Interviewer: What is the target?

Designer: A polymerase nucleotidyl transferase domain-containing protein from Planctomycetota, possibly just one domain of it. The site spans helices, strands and loops, mixing hydrophobic patches with charged side chains and exposed backbone.

Interviewer: The target's sequence is MATARRICLETVTDPRYEIFLFGSRARGHCDHGSDVDIGIAGPEPLPGGISHLLWLLTESDVPWRCQVVDFALVTDEAFRQHAHEGREIWRAAH

The starting minibinder is SSELIQLAKARIENIINQVVYDFEDYSEDDITKEAKKAIEEYLESTPDIFTEEEYDELISAAEDALEYLVREFFKRQ

Backbone model:
């Protein structure tokens, strides 16, 4: 987990972007096979998209598959609310 | 399981919108191909969460959402 957090913080450097863990791992209801769900939330969609961050996570020693969601592109309010429940903040936005 | 299905459908729509955003300069065919790949990877990451019938519903919803959302993006070009 610490490696995934470090890669996200080093890649998404703009302090206006909040970075957090969500999903089953953040809520503590996971098994060893559960994906790592990572959220990014800022004033606009991440410039350049998320493909580079996903590539870095995939090429890393992180033993889990990582999923990344840019919440500036999320339109479904139920999904947004569900993802915010019990999330673990890795970096707060400024 | 109805709540889980709706959340999965929302994830699928978000995946499509993210691919369109990340690959905006690509052709419609290439964006469609990348979105299908990303959706398949997401569904593969959910073993034993959904029944076979629920996966069929999600696949059908993904095909419908992909057709609609990609076409709407290219109409706005």
């Amino acid at each position: 987990m610490a490696t995934a957090r470090r890669i996200c913080l080093e890649t998404v450097t703009d302090p206006r972007y909040e970075i957090f863990l969500f999903g089953s791992r953040a809520r503590g209801h996971c098994d060893h096979g559960s994906d790592v769900d990572i959220g990014i939330a800022g004033p606009e969609p991440l410039p350049g998209g998320i493909s580079h961050l996903l590539w870095l996570l995939t090429e890393s020693d992180v033993p889990w598959r990582c999923q990344v969601v840019d919440f500036a592109l999320v339109t479904d309010e139920a999904f947004r609310q569900h993802a915010h429940e019990g999330r673990e903040i890795w970096r707060a936005a400024h | 399981s109805s709540e889980l299905i709706q959340l999965a459908k929302a994830r699928i729509e978000n995946i499509i919108n993210q691919v369109v955003y990340d690959f905006e300069d690509y052709s419609e065919d290439d964006i469609t191909k990348e979105a299908k790949k990303a959706i398949e990877e997401y569904l593969e990451s959910t073993p034993d969460i959904f029944t076979e019938e629920e996966y069929d519903e999600l696949i059908s919803a993904a095909e419908d959402a992909l057709e609609y959302l990609v076409r709407e993006f290219f109409k706005r070009q």

How certain is what follows?

Designer: All structures and outcomes are model predictions, plausible but never measured. Each round is compared with the reference, the best design so far. Substituted residues are the binder's, and the partners they touch are the target's.

Interviewer: Round one brings Asn14Leu and Tyr21His, in the first helix, and Glu63Arg, in the third. Asn14 grazes the target around Val74, Tyr21 packs against and hydrogen-bonds to the Pro45–Leu46 loop, and Glu63 has no steady partner.

Designer: A large predicted loss, so the start remains the reference. Leu14 packs against Val69, Leu73, Val74 and Phe79. His21 keeps Pro45 and the Leu46 backbone but loses Gly49 and Leu73. The contacts don't single out a cause.

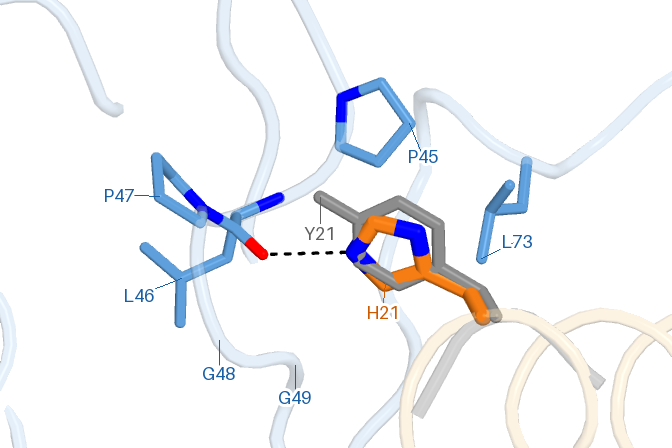
Tyr21His near the target's Pro45, Leu46 and Leu73, with the old side chain gray, the new orange and target residues blue. Here and below, any dashes link polar atoms that lie close in one sampled model; the discussion ignores those that don't recur across predictions.

Interviewer: Round two pairs Tyr21His with Asn14Val, plus Gln6His and Lys33Arg at positions without steady contacts.

Designer: This is predicted to bind better and becomes the reference. His6 hydrogen-bonds to Asp76, Val14 packs on Val74, and Arg33 stays free. His21 behaves as before, so it probably wasn't the sole problem earlier. An added polar anchor and a compact hydrophobic residue may both help.

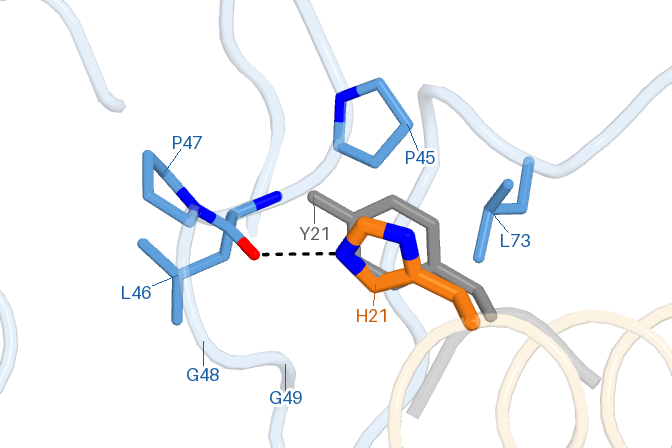
Tyr21His beside the target's Pro45 and Leu46.

Interviewer: Round three has Val14Ile, Asn17His and Asp22Glu. Val14 touches Val74, Asn17 brushes Leu73, and Asp22 hydrogen-bonds to Ser51 and the Ile50–Ser51 backbone.

Designer: It is predicted to bind far more weakly, with no reliable placement on the target. Crowding at 14 or 17 is possible, but only a guess.

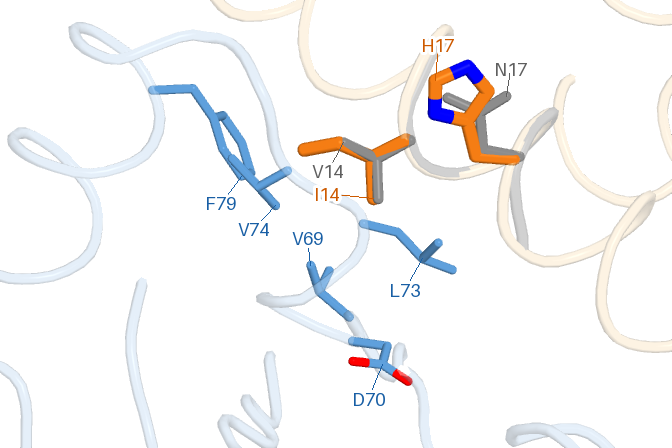
Val14Ile and Asn17His overlaid on the earlier pose, near the target's Leu73 and Val74.

Interviewer: Round four combines Leu7Gly, Asn17Thr, Asp22Glu and Phe23Met. Leu7 lies against Ala78, Phe79 and His82, while Phe23 skims Ser51.

Designer: Another large predicted loss, again without a trustworthy pose. Glycine removes a hydrophobic side chain and tends to loosen helices, which could contribute.

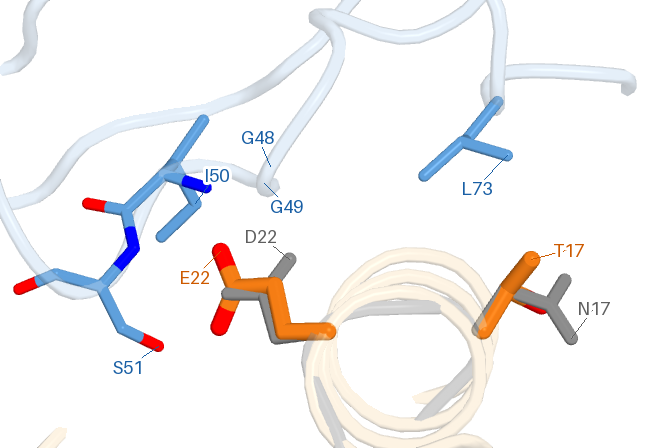
Asp22Glu and Asn17Thr overlaid on the earlier pose, near the target's Ser51 and Leu73.

Interviewer: Round five is Leu7Phe, Gln18Pro and Asp22Gln. Gln18 hydrogen-bonds to the backbone of Val68 and Asp70 and packs on Val69 and Leu73.

Designer: That is predicted to destabilize the complex greatly, leaving its geometry uncertain. Proline is a natural suspect, since it disrupts helices and cannot donate those hydrogen bonds.

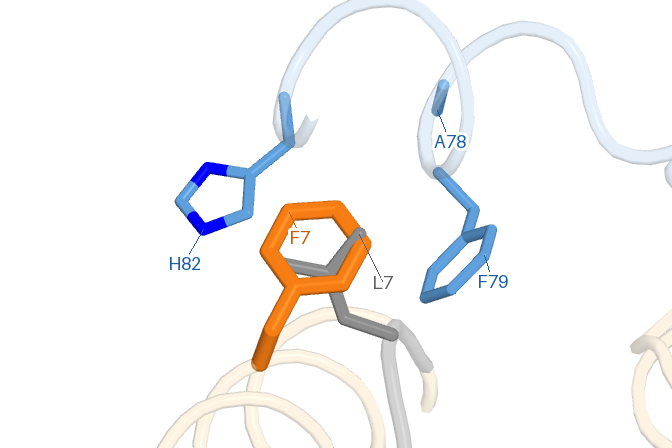
Leu7Phe by the target's Ala78, Phe79 and His82.

Interviewer: Round six changes the residues facing Phe79, Asp70 and Ser51, with Leu7Glu, Gln18Asn and Phe23Glu.

Designer: It is predicted to bind much worse, and no dependable arrangement emerges. A charge beside Phe79 may be costly, and asparagine may fall short of the backbone that glutamine reaches.

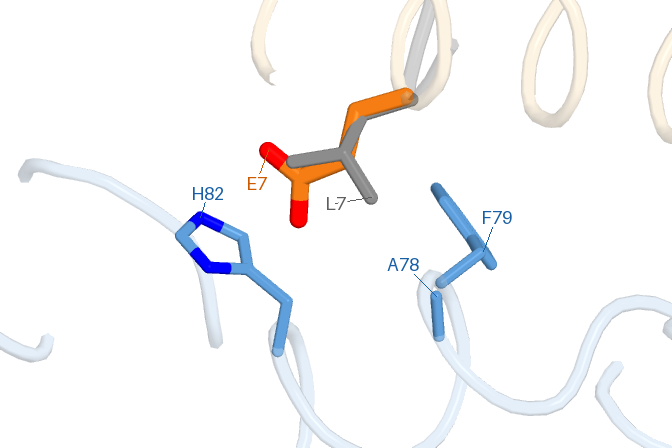
Leu7Glu overlaid on the earlier pose, by the target's Phe79 and His82.

Interviewer: Round seven takes Gln18Asn with Val14Leu, changing the contacts to Asp70 and Val74.

Designer: The predicted loss is large and the pose unresolved. Both substitutions have appeared in earlier losses, so either could be responsible.

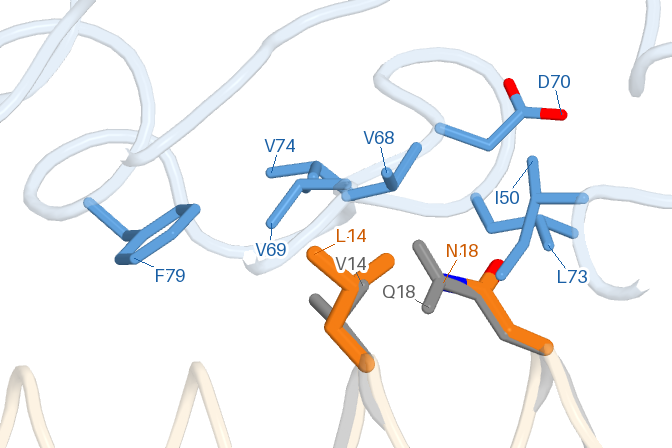
Gln18Asn and Val14Leu overlaid on the earlier pose, near the target's Asp70 and Val74.

Interviewer: Round eight is Leu7Ser and Gln18Val, again opposite Phe79 and Asp70.

Designer: It is predicted to bind much more weakly, with no credible pose. Both side chains shrink, perhaps leaving gaps. The round two design is still the reference.

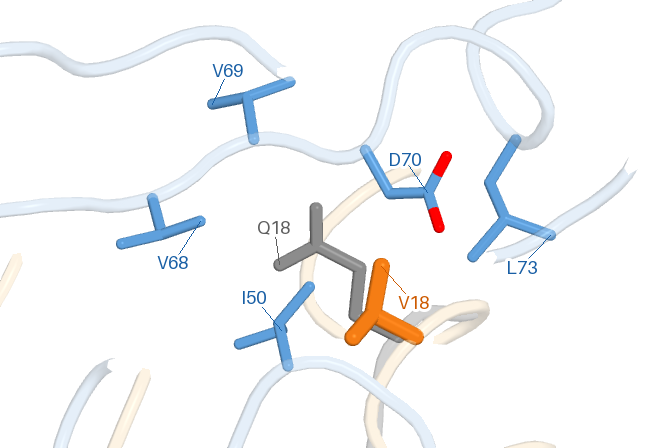
Gln18Val overlaid on the earlier pose, near the target's Val69, Asp70 and Leu73.

Interviewer: Round nine has Asp22Glu, opposite Ser51, and Glu41Tyr, in the second helix, where the glutamate just brushes Arg65.

Designer: A predicted gain, and both are carried forward. Glu22 keeps the hydrogen bonds and adds packing on Gly48 and Ser51, so it is unlikely to explain the earlier losses alone. Tyr41 packs on Leu54, Arg65 and Gln67 and hydrogen-bonds to Arg65 and the Cys66 backbone. The broader coverage probably helps, though Gln18 loses its bond to Val68.

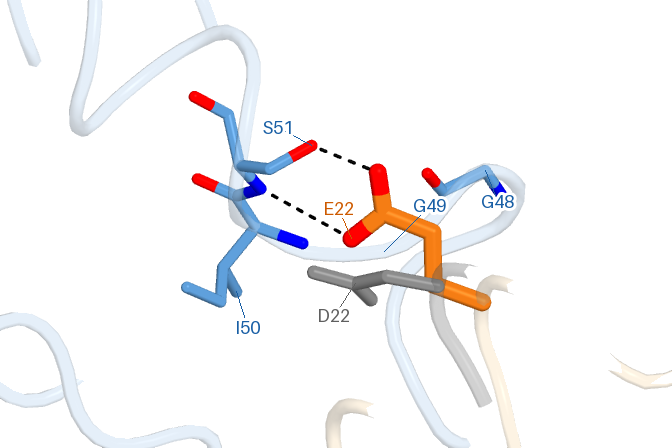
Asp22Glu beside the target's Gly48, Gly49, Ile50 and Ser51.

Interviewer: Round ten brings Leu7Tyr, Tyr41Asp and Tyr42Phe. Leu7 touches Phe79 and His82, Tyr41 has the contacts you just described, and Tyr42 grazes Gln67.

Designer: Predicted binding is about level, so the reference stands. Tyr7 adds Ala78, Asp41 keeps only its backbone bond to Arg65, and Phe42 has no steady partner. Gains and losses may cancel, but the ring at 41 appears dispensable here.

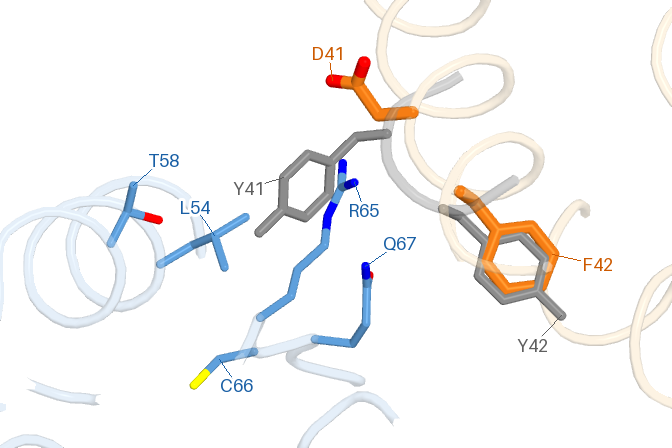
Tyr41Asp and Tyr42Phe near the target's Leu54, Arg65 and Gln67.

Interviewer: Round eleven combines Leu7Phe, facing Phe79, with Ser45Asn. Ser45 hydrogen-bonds to Asp35.

Designer: There is no appreciable predicted change, and neither is kept. Phe7 also reaches Ala78, so this patch seems to accept aromatic rings. Asn45 hydrogen-bonds to Arg65, while the binder's Tyr41 and Glu44 let go of that arginine, perhaps an even trade.

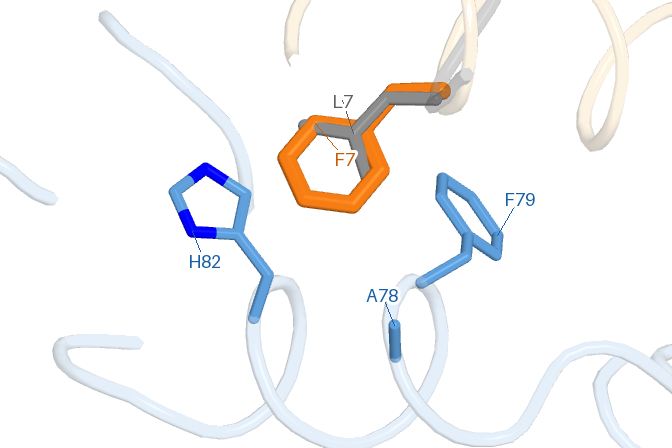
Leu7Phe against the target's Ala78, Phe79 and His82.

Interviewer: Round twelve has Ala10Lys, Tyr41Glu, Tyr42Gln and Ser45Trp. Ala10 packs on Asp76 and Phe79, and the others face Arg65, Gln67 and Asp35.

Designer: These are predicted to destabilize the complex markedly. Lys10 keeps the same partners, but Glu41 hardly reaches Arg65, and Trp45 leans on it instead of bonding to Asp35. The binder's Glu44 also loses its salt bridge, so the second helix's grip probably suffers.

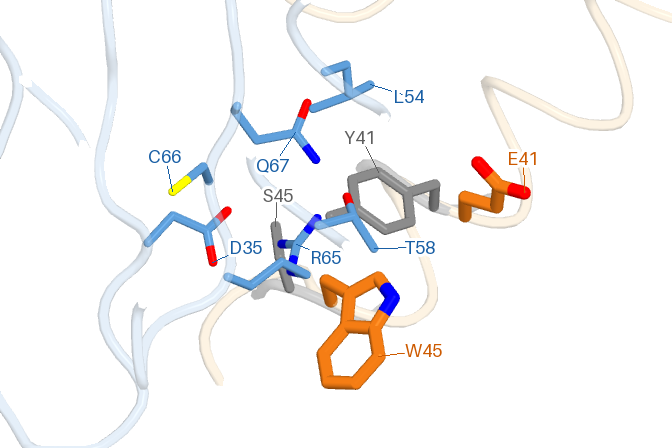
Tyr41Glu and Ser45Trp near the target's Asp35, Arg65 and Gln67.

Interviewer: Round thirteen is Gln18Met, Glu44Asp and Pro47Arg. Gln18 bonds to the Asp70 backbone, Glu44 forms that salt bridge with Arg65, and the binder's Pro47 has no steady partner.

Designer: This is predicted to bind more tightly and becomes the reference. Met18 gives up the hydrogen bond but packs on Val69, Asp70 and Leu73, a largely hydrophobic surface that may suit it. Asp44 only grazes Arg65, and Arg47 stays free.

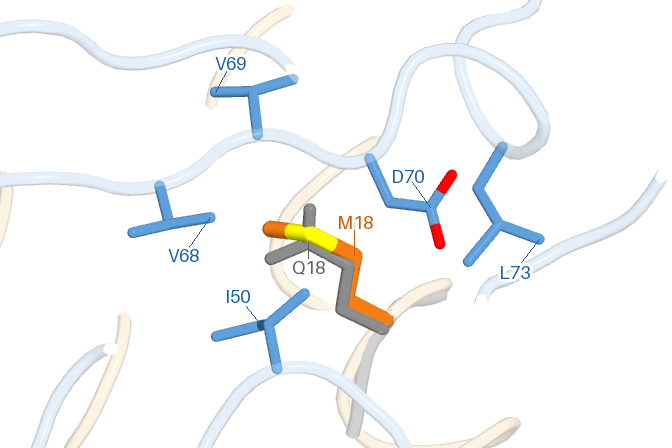
Gln18Met by the target's Val69, Asp70 and Leu73.

Interviewer: Round fourteen reverses that packing residue with Met18Gln and adds Asp48Ser, which has no steady contact.

Designer: Predicted binding is essentially unchanged, so the reference keeps Met18. Gln18 regains the Asp70 bond and loses Val69. Either long side chain seems to serve, so methionine cannot safely take credit for the previous gain.

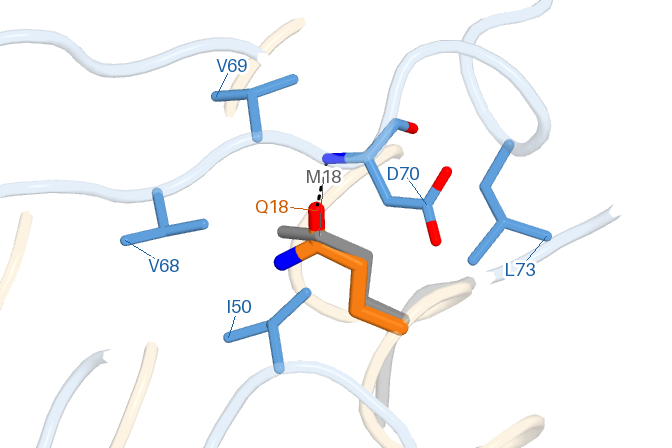
Met18Gln by the target's Val69, Asp70 and Leu73.

Interviewer: Round fifteen has Glu3Asp, Glu13Leu and Asn17Leu. Glu3 brushes His82, Glu13 has no partner, and Asn17 now bonds to the Leu73 backbone.

Designer: A large predicted loss, without a convincing pose. That hydrogen bond is no longer possible, but such sparse contacts don't readily explain the size of the drop.

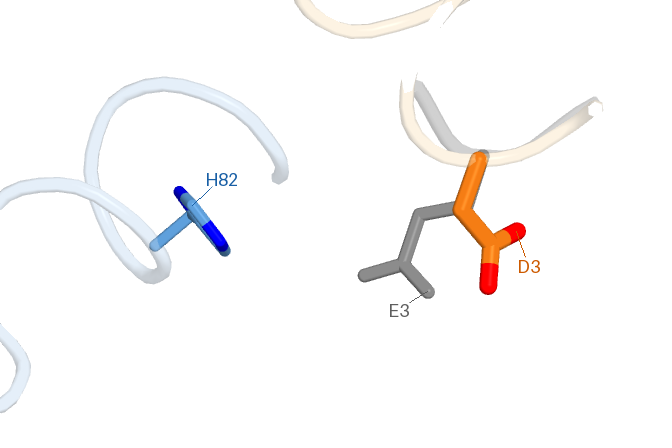
Glu3Asp overlaid on the earlier pose, near the target's His82.

Interviewer: Round sixteen is His21Asn and Tyr41Phe. His21 touches Pro45, Leu46 and Leu73, while Tyr41 engages Arg65, Cys66 and Gln67.

Designer: It is predicted to bind far worse, and its placement is uncertain. Phenylalanine lacks the hydroxyl for Cys66, but the Asp41 design managed without that bond, so losing the ring at 21 may matter more.

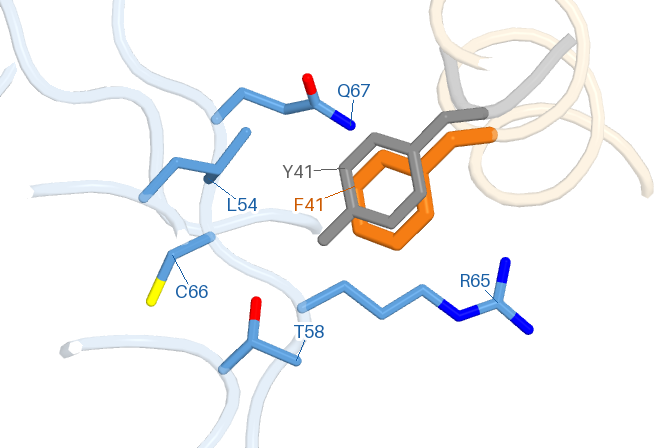
Tyr41Phe near the target's Arg65, Cys66 and Gln67.

Interviewer: Round seventeen brings Val14Leu, Met18Tyr and Asp44Lys. Val14 and Met18 share Val69 and Leu73, and Asp44 grazes Arg65.

Designer: The predicted loss is large, with no reliable pose. Two bulkier neighbors may crowd the patch, and lysine could repel Arg65.

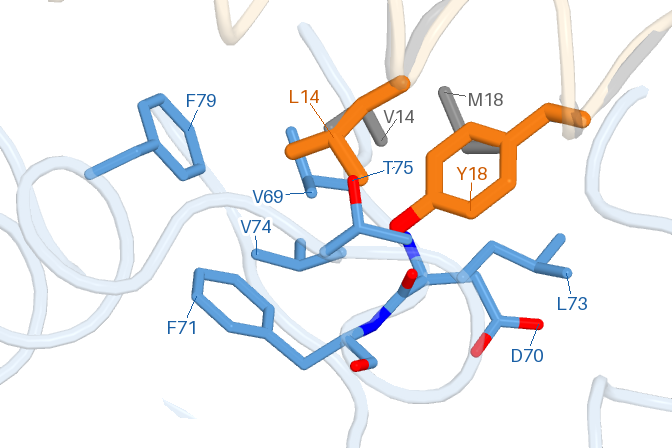
Met18Tyr and Val14Leu overlaid on the earlier pose, near the target's Val69, Leu73 and Val74.

Interviewer: Round eighteen has Asn17Leu, replacing the residue bonded to Leu73, and Val20Ile, which has no steady contact.

Designer: This is predicted to stabilize the complex, and both are kept. Leu17 only skims Leu73 and Ile20 remains free, so contacts don't explain the gain. Both residues favor helices more than those they replace, which might help. Leu17 alone probably didn't cause the loss in round fifteen.

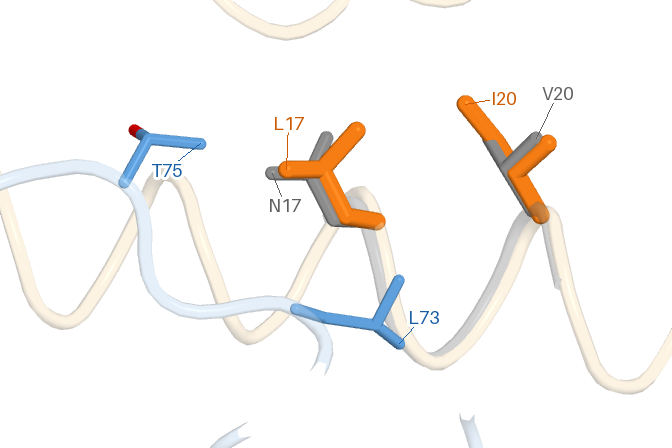
Asn17Leu and Val20Ile near the target's Leu73 and Thr75.

Interviewer: Which design is best overall?

Designer: That one, which accumulates rounds two, nine, thirteen and eighteen. It is predicted to bind far better than the start, with a confidently modelled interface. Its sequence is SSELIHLAKARIEVIILMVIHEFEDYSEDDITREAKKAIEYYLDSTRDIFTEEEYDELISAAEDALEYLVREFFKRQ

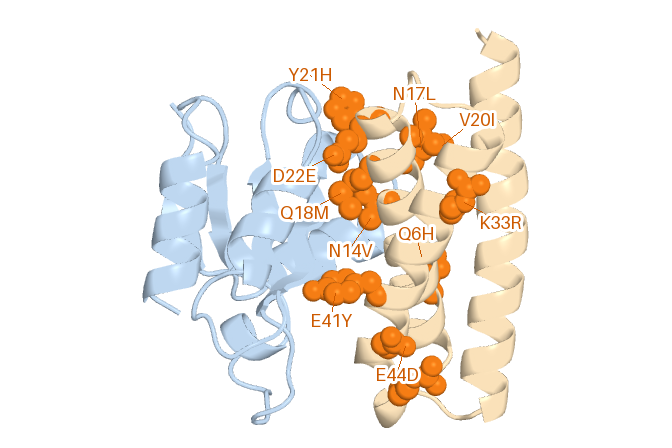
The final complex, with the target pale blue, the binder pale orange and side chains that differ from the start as orange spheres.

Interviewer: What does this target want from a binder?

Designer: The predictions favor a first helix with leucine or an aromatic at 7 against the target's Phe79 and His82, His6 and Ala10 by Asp76, and Arg11 salt-bridged to Asp37. The target's Val69–Leu73–Val74 patch suits compact valine at 14 and long, flexible methionine or glutamine at 18. A ring at 21 covers the target's Pro45, and an acid at 22 bonds to Ser51. On the second helix, Tyr41 engages the target's Arg65 and Ser45 its Asp35, though both have workable alternatives.

The predictions disfavor leucine or isoleucine at 14, tiny or charged residues at 7, and short side chains, proline or tyrosine at 18. Every substitution came with others, so these are patterns rather than isolated effects.